The target was a DUF1330 domain-containing protein from Pseudomonadota.

Target sequence: MWIRSAFWTGNIKAGQEAAFRQGIDIEMIPGLQRLAGVRGAKALWPHRYEDKAPEHACIVLVEFDSVEAIEHMLASPERAALRKQALRLIEMFDGALTHIDCEVG

Starting nanobody, numbered sequentially along its chain: EVQLVESGGGLVQPGRSLTLSCAASGFLSRYNYVGWYRQAPGKQRELVAAIYEGETLYADSVKGRFTISRDNAKNSIYLQMNSLRPEDTALYYCAARNVRVFRSPYWGQGTQVTVSS

A model of the two together, with the target as the first chain:
């Protein structure tokens, strides 16, 4: 099993916290779950930061059977609507969006 | 690092069109996000249009009237503004950023658009 993690590192802009959370939980996560090859998707909302952890405001985990499934999803035209939603979220966010693809041990 | 310079603003009558241009001093292809923003007197700066990795987003107030584009070969960002209205009167700024890096956007100095009969 493979997990693609998206890290929203920084701060949600003042007054947009609820809209950002809705954009992730209500729109992005269900949209990801409908993509071919996606076995699951979850949003994680950090409660506590320890050990100088980077200040991620949100972490999105997407599960796949293989790295090839990740590459297929990234190339798919069905992802375009999610990229548009990501742009809306970027406008609410002061920080960076980065990704790490990991194999589960 | 990039410098952005806007041009093409001016005084126009309602219903007319303008094209704004934004020239980048470096390789625009390094930035996966470009946008146009505007600020009217006494108001906060607001998004007009943006391109993020090939996808576009428009403010509701300009949908169907404005079109954003980018030309990486010419290191330029454009805003075609059709059917201009008095409420489009503002100082227009272009912006560029790499969303993968925790850094504030690079901004131009702005170009004034005034729509008046």
């Amino acid at each position: 099993m493979w997990i693609r993690s998206a890290f929203w590192t920084g701060n949600i802009k003042a007054g947009q916290e609820a809209a950002f959370r809705q954009g992730i939980d209500i729109e992005m996560i269900p949209g990801l779950q409908r993509l071919a090859g996606v076995r699951g998707a979850k949003a994680l909302w950090p409660h506590r930061y320890e050990d100088k952890a980077p200040e991620h405001a949100c972490i999105v985990l997407v599960e796949f059977d293989s790295v090839e499934a990740i590459e297929h999803m990234l190339a798919s035209p069905e992802r375009a609507a999610l990229r548009k939603q990501a742009l809306r979220l970027i406008e609410m966010f002061d920080g960076a969006l980065t990704h790490i693809d990991c194999e589960v041990g | 690092e990039v410098q952005l310079v806007e041009s093409g603003g001016g005084l126009v009558q309602p219903g007319r069109s303008l094209t704004l241009s934004c020239a980048a001093s470096g390789f625009l292809s390094r930035y996966n996000y470009v946008g146009w923003y505007r600020q009217a007197p006494g108001k906060q700066r607001e998004l007009v249009a943006a391109i993020y990795e090939g996808e576009t987003l428009y403010a509701d107030s300009v949908k169907g009237r404005f079109t954003i584009s980018r030309d990486n070969a010419k290191n330029s960002i454009y805003l075609q503004m059709n059917s201009l209205r008095p409420e489009d009167t503002a100082l227009y700024y272009c912006a560029a950023r790499n969303v993968r890096v925790f850094r504030s956007p690079y901004w131009g100095q702005g170009t004034q658009v005034t729509v008046s009969s």

All structures and effects on binding described here were computational predictions, not measurements.

The first mutant carried Y33V in CDR1, where the tyrosine had rested against target L87, I90 and E91 and formed a hydrogen bond with E91. Relative to the starting design, the change strengthened the predicted association. The valine only grazed L87 and E91, but binder Y37 now packed against E91, and binder R97 gained hydrogen bonds to the backbone of target I90 and F93. A salt bridge between binder E55 and target K84 was lost. The smaller side chain may have let its neighbours settle closer to the target helix, and Y33V was carried forward.

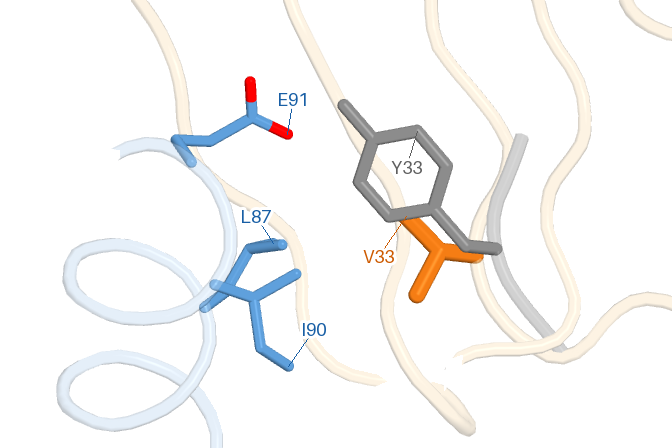
Y33V beside target L87, I90 and E91, with the old side chain in gray, the new one in orange and target residues in blue. Throughout, dashed lines are the polar contacts of just the one model drawn; the text counts only contacts that most of the models share.

I51Y+E55D altered two CDR2 residues, of which I51 had brushed target L87 and E55 had lain against target A80 and R83. This mutant was predicted to bind far less strongly than the best design so far. It could not be placed reliably on the target, so its contacts were unknown. The tyrosine may have distorted the base of the loop, or the shorter aspartate may have fallen short of the helix, but the two effects could not be separated.

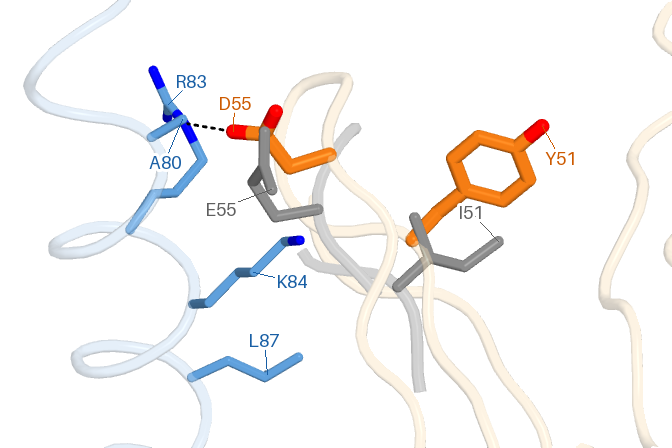
I51Y+E55D with target A80, R83, K84 and L87.

In T56R+L57R, arginines replaced a threonine that had lightly touched target K84 and a leucine that had packed against target L87 and R88. The computed verdict on binding was strongly unfavorable, and no dependable bound arrangement emerged. Two added positive charges near K84 and R88 could have been repelled, and the loss of a nonpolar partner for L87 may have added to the cost.

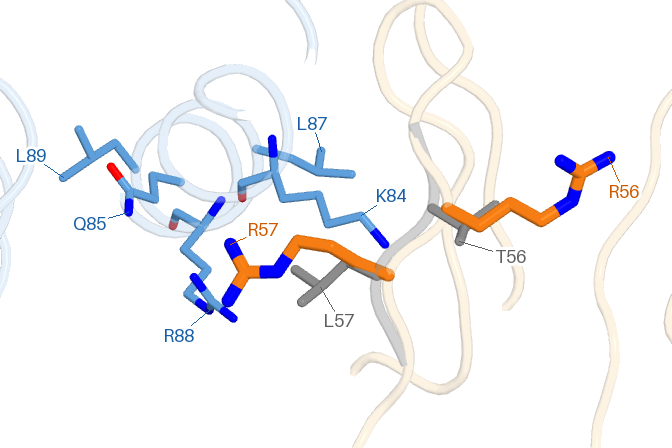
T56R+L57R laid onto the earlier design's pose, near target K84, L87 and R88.

E55W placed a large aromatic side chain where glutamate had contacted target A80 and R83. The mutant was predicted to lose affinity. Tryptophan kept both contacts, but binder Y52 no longer packed against R83, and binder F102 lost its contact with target T9. The ring therefore found no new partner and probably disturbed the seating of other side chains.

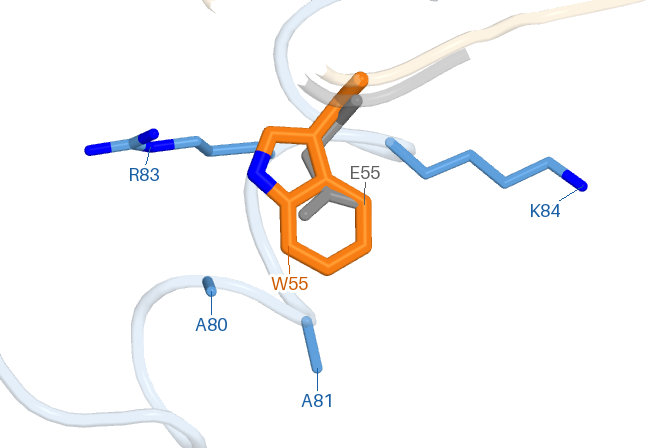
E55W with target A80, A81, R83 and K84.

R100E reversed the charge of a CDR3 residue that had only skimmed target A96, L97 and T98. When it was introduced into the best design so far, modelled binding held about steady. Glutamate made the same marginal contacts, suggesting that charge mattered little here. Binder R97 lost its hydrogen bonds to target I90 and F93 without evident cost, so those bonds alone did not determine the outcome. The change was not retained.

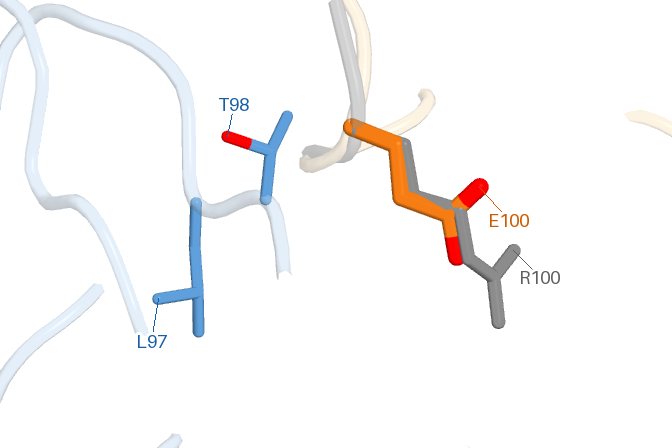
R100E beside target L97 and T98.

T56Y changed only the CDR2 threonine that lay at the edge of target K84. With tyrosine in this position, predicted affinity fell sharply, and the binder had no well-defined placement. The threonine's slight contact did not explain so large an effect. Its compact, branched side chain may instead have supported the local shape of CDR2.

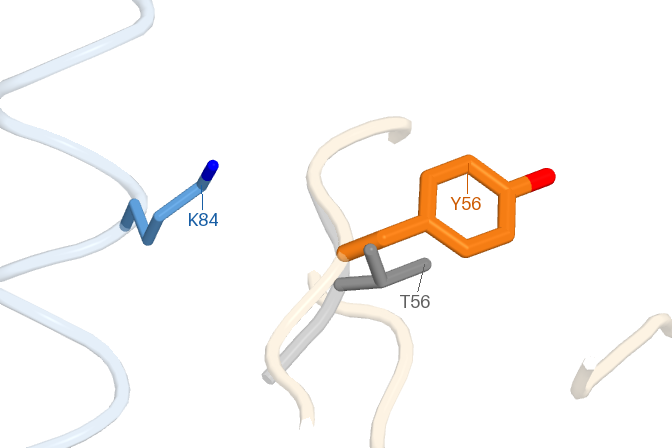
T56Y beside target K84.

F102N+R103K changed adjacent CDR3 residues. F102 had covered target T9, G10 and G95, whereas R103 had no persistent partner on the target. Relative to the best design so far, the pair strengthened the predicted association. N102 retained only the G95 contact, K103 stayed free, and binder K63 came close to the like-charged target R88. These contacts did not account for the gain, and neither change could be credited alone. Both were carried forward with Y33V.

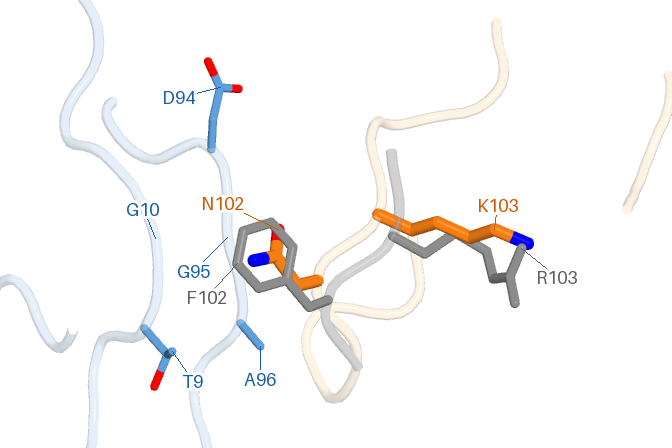
F102N+R103K with target T9, G10, D94, G95 and A96.

N102L exchanged the new asparagine, which sat against target G95, for a nonpolar residue of similar size. The mutant was predicted to bind about as strongly as the best design so far. Leucine made the same contact, which suggested that the amide of asparagine supplied no essential interaction. Asparagine was kept.

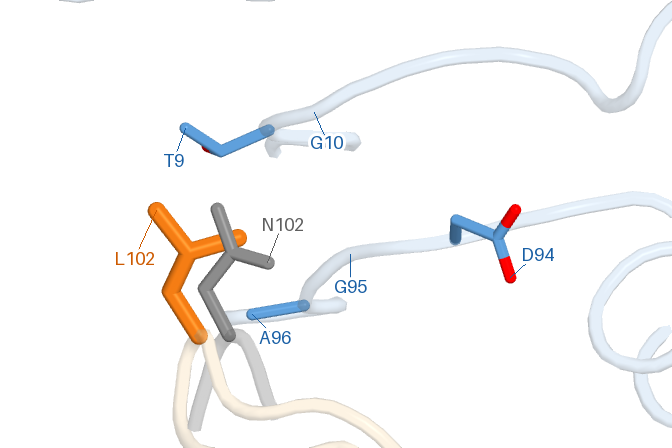
N102L with target T9, G10, D94, G95 and A96.

R97L removed the CDR3 arginine that had formed hydrogen bonds with the backbone of target I90, F93 and G95. The predicted effect on binding was highly unfavorable, and the complex could not be modelled with confidence. Arginine can donate hydrogen bonds to several backbone carbonyls at once, which suits a site where a helix ends and leaves such groups exposed. Leucine, shorter and without side-chain donors, probably left this part of the interface unanchored.

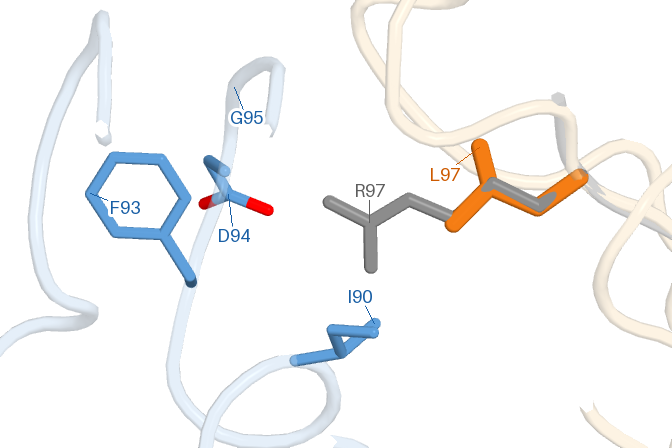
R97L superimposed on the earlier design's pose, with target I90, F93, D94 and G95.

I51L+R100G involved two residues with only glancing contacts, I51 with target L87 and R100 with target A96, L97 and T98. The mutant was computed to lose affinity. Both replacements remained peripheral, and binder K103 gained a backbone hydrogen bond with target G95 while binder K63 moved away from target R88. However, binder Y37 lost its packing against target E91, and binder R97 lost its bond to target I90. Glycine may have loosened CDR3, or leucine may have shifted CDR2.

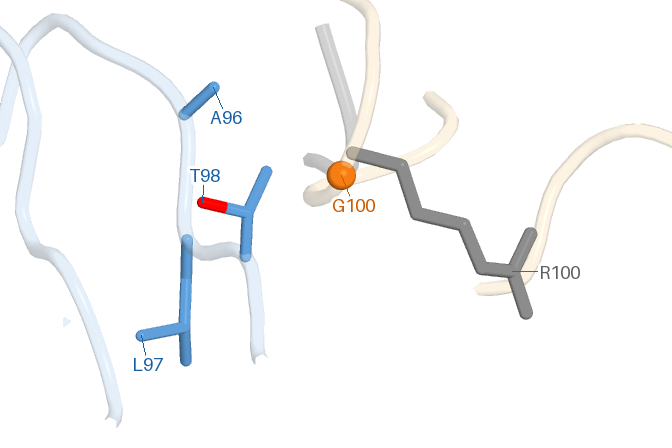
The R100G change with target A96, L97 and T98.

V99Y enlarged a CDR3 residue that had packed against target I90 and shared a backbone hydrogen bond with target L97. When it was introduced, predicted binding declined steeply. Tyrosine preserved both interactions and added packing against L97, so the contacts offered no direct explanation. One possibility was that the space between the target's helix and strand suited a small nonpolar side chain and accepted a ring only with strain.

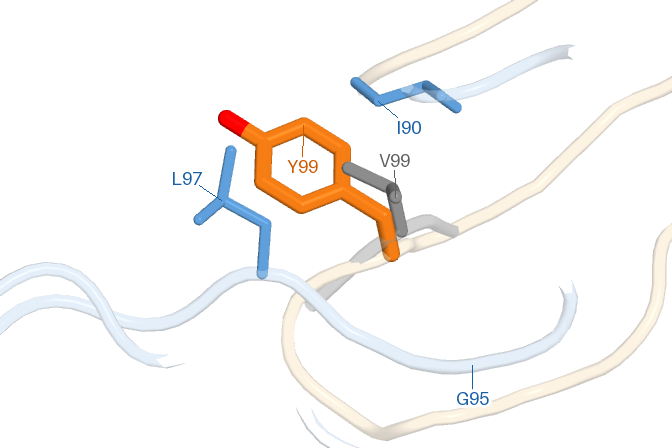
V99Y with target I90, G95 and L97.

A50Y+V99D replaced the same valine next to target I90, together with a CDR2 alanine that had sat against target L87. With these changes in the binder, expected affinity fell greatly, and no reliable binding mode was found. Tyrosine may have been too large for the alanine's space, while aspartate would have brought a charge against the nonpolar I90. Either could have been responsible.

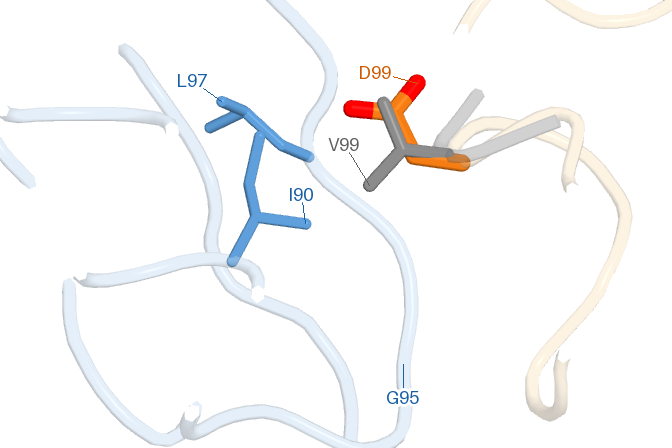
The V99D change laid onto the earlier design's pose, with target I90, G95 and L97.

Y52L+L57F altered two CDR2 residues facing the target helix. Y52 had spanned target R83, A86, L87 and I90, and L57 had met target L87 and R88. Compared with the best design so far, the pair greatly weakened the predicted association and left the binder's position uncertain. Both replacements were hydrophobic, so shape probably mattered: leucine could cover less of the helix than tyrosine, and phenylalanine may have crowded the neighbouring site.

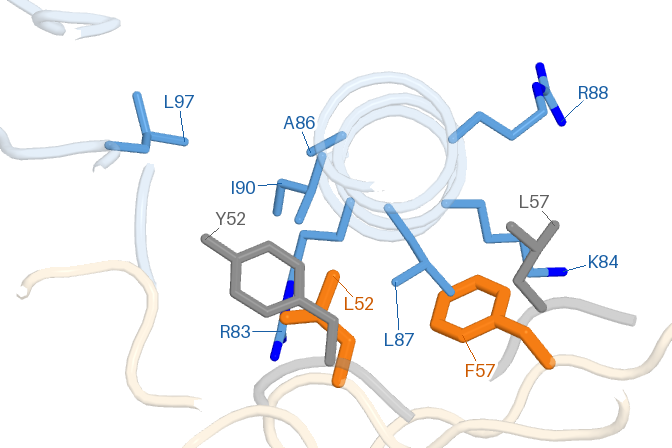
Y52L+L57F with target residues including R83, A86, L87, R88 and I90.

T56Q+V99R combined a change at the threonine bordering target K84 with one at the valine contacting target I90 and L97. The mutant was predicted to bind much less strongly than the best design so far. Q56 only brushed target K84 and L87. R99 kept the valine's interactions and formed hydrogen bonds with the backbone of target I90, F93 and G95. Binder R97 lost its bonds to I90 and F93 and formed a salt bridge with target D94, while binder A50 lost its packing against L87. The two arginines appeared to compete for one site, although a contribution from T56Q could not be excluded.

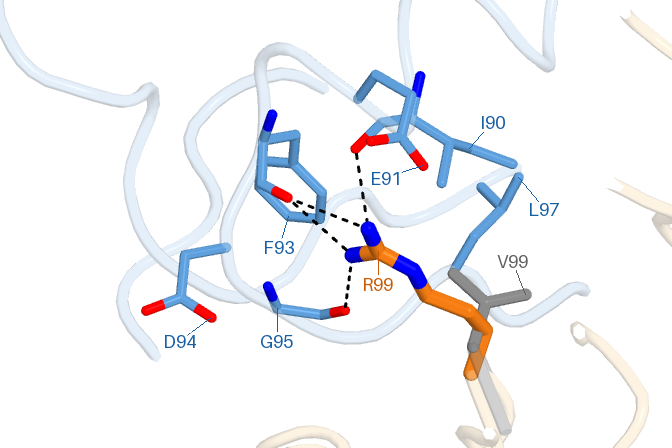
The V99R change with target I90, E91, F93, D94, G95 and L97.

N102P+K103E replaced the asparagine lying against target G95 and the adjacent lysine, which had no lasting target contact. The computed verdict on binding was favorable. Proline packed against target A96, and E103 again had no steady partner. Proline may have restrained CDR3 in a suitable conformation, and the charge reversal may have acted at longer range, but their contributions were not separated. Both changes were carried forward.

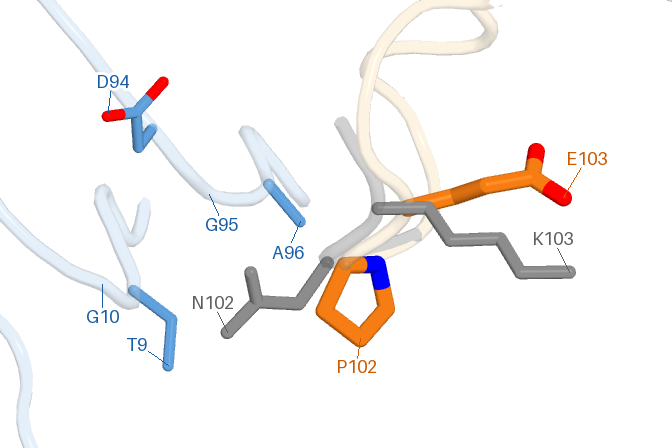
N102P+K103E with target T9, G10, D94, G95 and A96.

T56W+P102D exchanged the threonine near target K84 and the proline resting on target A96. This mutant was predicted to lose affinity. Tryptophan scarcely reached K84, and aspartate made only faint contact with target G95 and A96. The cost could have come from added bulk in CDR2, from the loss of proline's packing and rigidity, or from both.

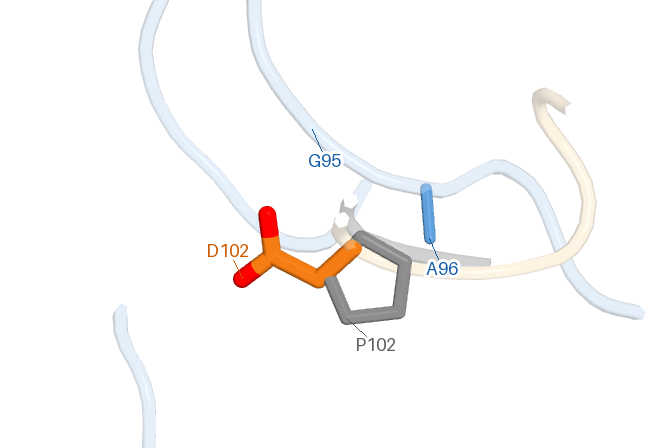
The P102D change beside target G95 and A96.

T56W was then examined alone, again replacing the threonine that grazed target K84. On its introduction into the best design so far, modelled binding declined. Tryptophan made only slight contact with target K84 and L87, so the preceding loss need not have come from P102D. As with T56Y, an effect on the shape of CDR2 seemed plausible, though size alone could not explain why tyrosine had fared worse.

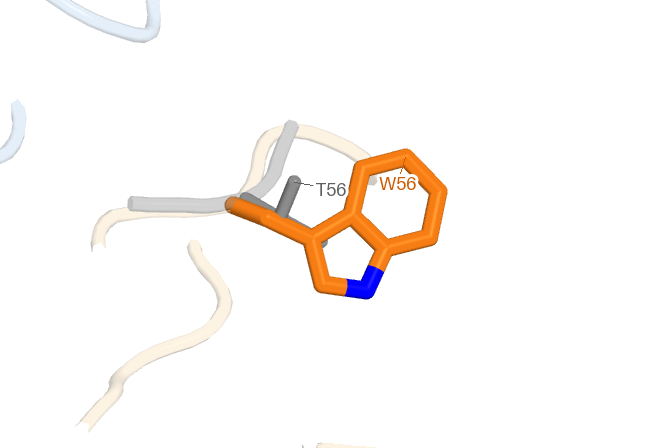
T56W, with no target residue close enough to be drawn.

Y52R+T56R put arginines in place of the tyrosine covering target R83, A86, L87 and I90 and the threonine beside target K84. With both in the binder, predicted affinity dropped markedly, and no trustworthy model of the complex was obtained. Likely causes included the loss of the broad aromatic contact, repulsion from R83 and K84, and the removal of T56 itself.

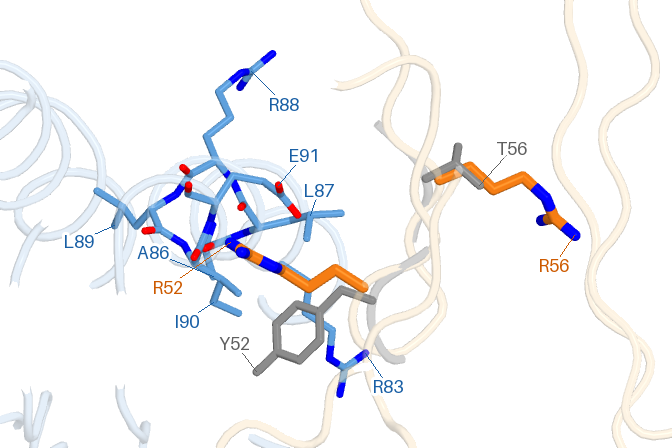
Y52R+T56R superimposed on the earlier design's pose, with target residues including R83, A86, L87 and I90.

The best design overall carried Y33V+F102P+R103E relative to the starting nanobody. It was predicted to bind far better than the start, and its interface was modelled with moderate confidence.

Final sequence: EVQLVESGGGLVQPGRSLTLSCAASGFLSRYNVVGWYRQAPGKQRELVAAIYEGETLYADSVKGRFTISRDNAKNSIYLQMNSLRPEDTALYYCAARNVRVPESPYWGQGTQVTVSS

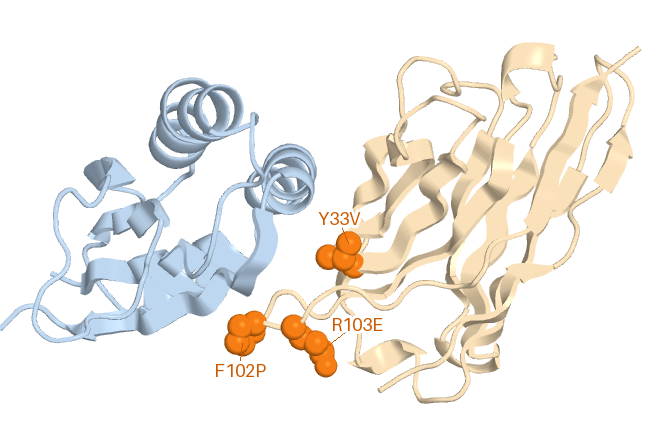
The whole final complex, with the target in pale blue, the binder in pale orange and the side chains that differ from the start as orange spheres.

Taken together, the predictions favored a binder that covered the target helix from A80 to E91 and formed hydrogen bonds with the backbone of the following strand. On the binder, a small A50, an aromatic Y52 and an aliphatic L57 surrounded target L87, while framework Y37 and L47 met target E91. Acidic binder residues lay near target R83, with E53 forming a salt bridge and E55 packing alongside. In CDR3, the favored residues were arginine at 97, to bond with the backbone of target I90, F93 and G95, and a compact valine at 99, to rest on I90 and pair with the backbone of target L97.

The predictions also preferred valine to tyrosine at binder position 33, threonine at 56, and proline with glutamate at 102 and 103, while position 100 tolerated either charge. They disfavored replacing R97 with leucine and placing aromatic side chains at 55, 56 or 99. On the less direct evidence of paired changes, they also argued against replacing I51, enlarging A50, reshaping Y52 and L57, putting a charge at 99, or adding arginines to CDR2 opposite the target's basic R83, K84 and R88.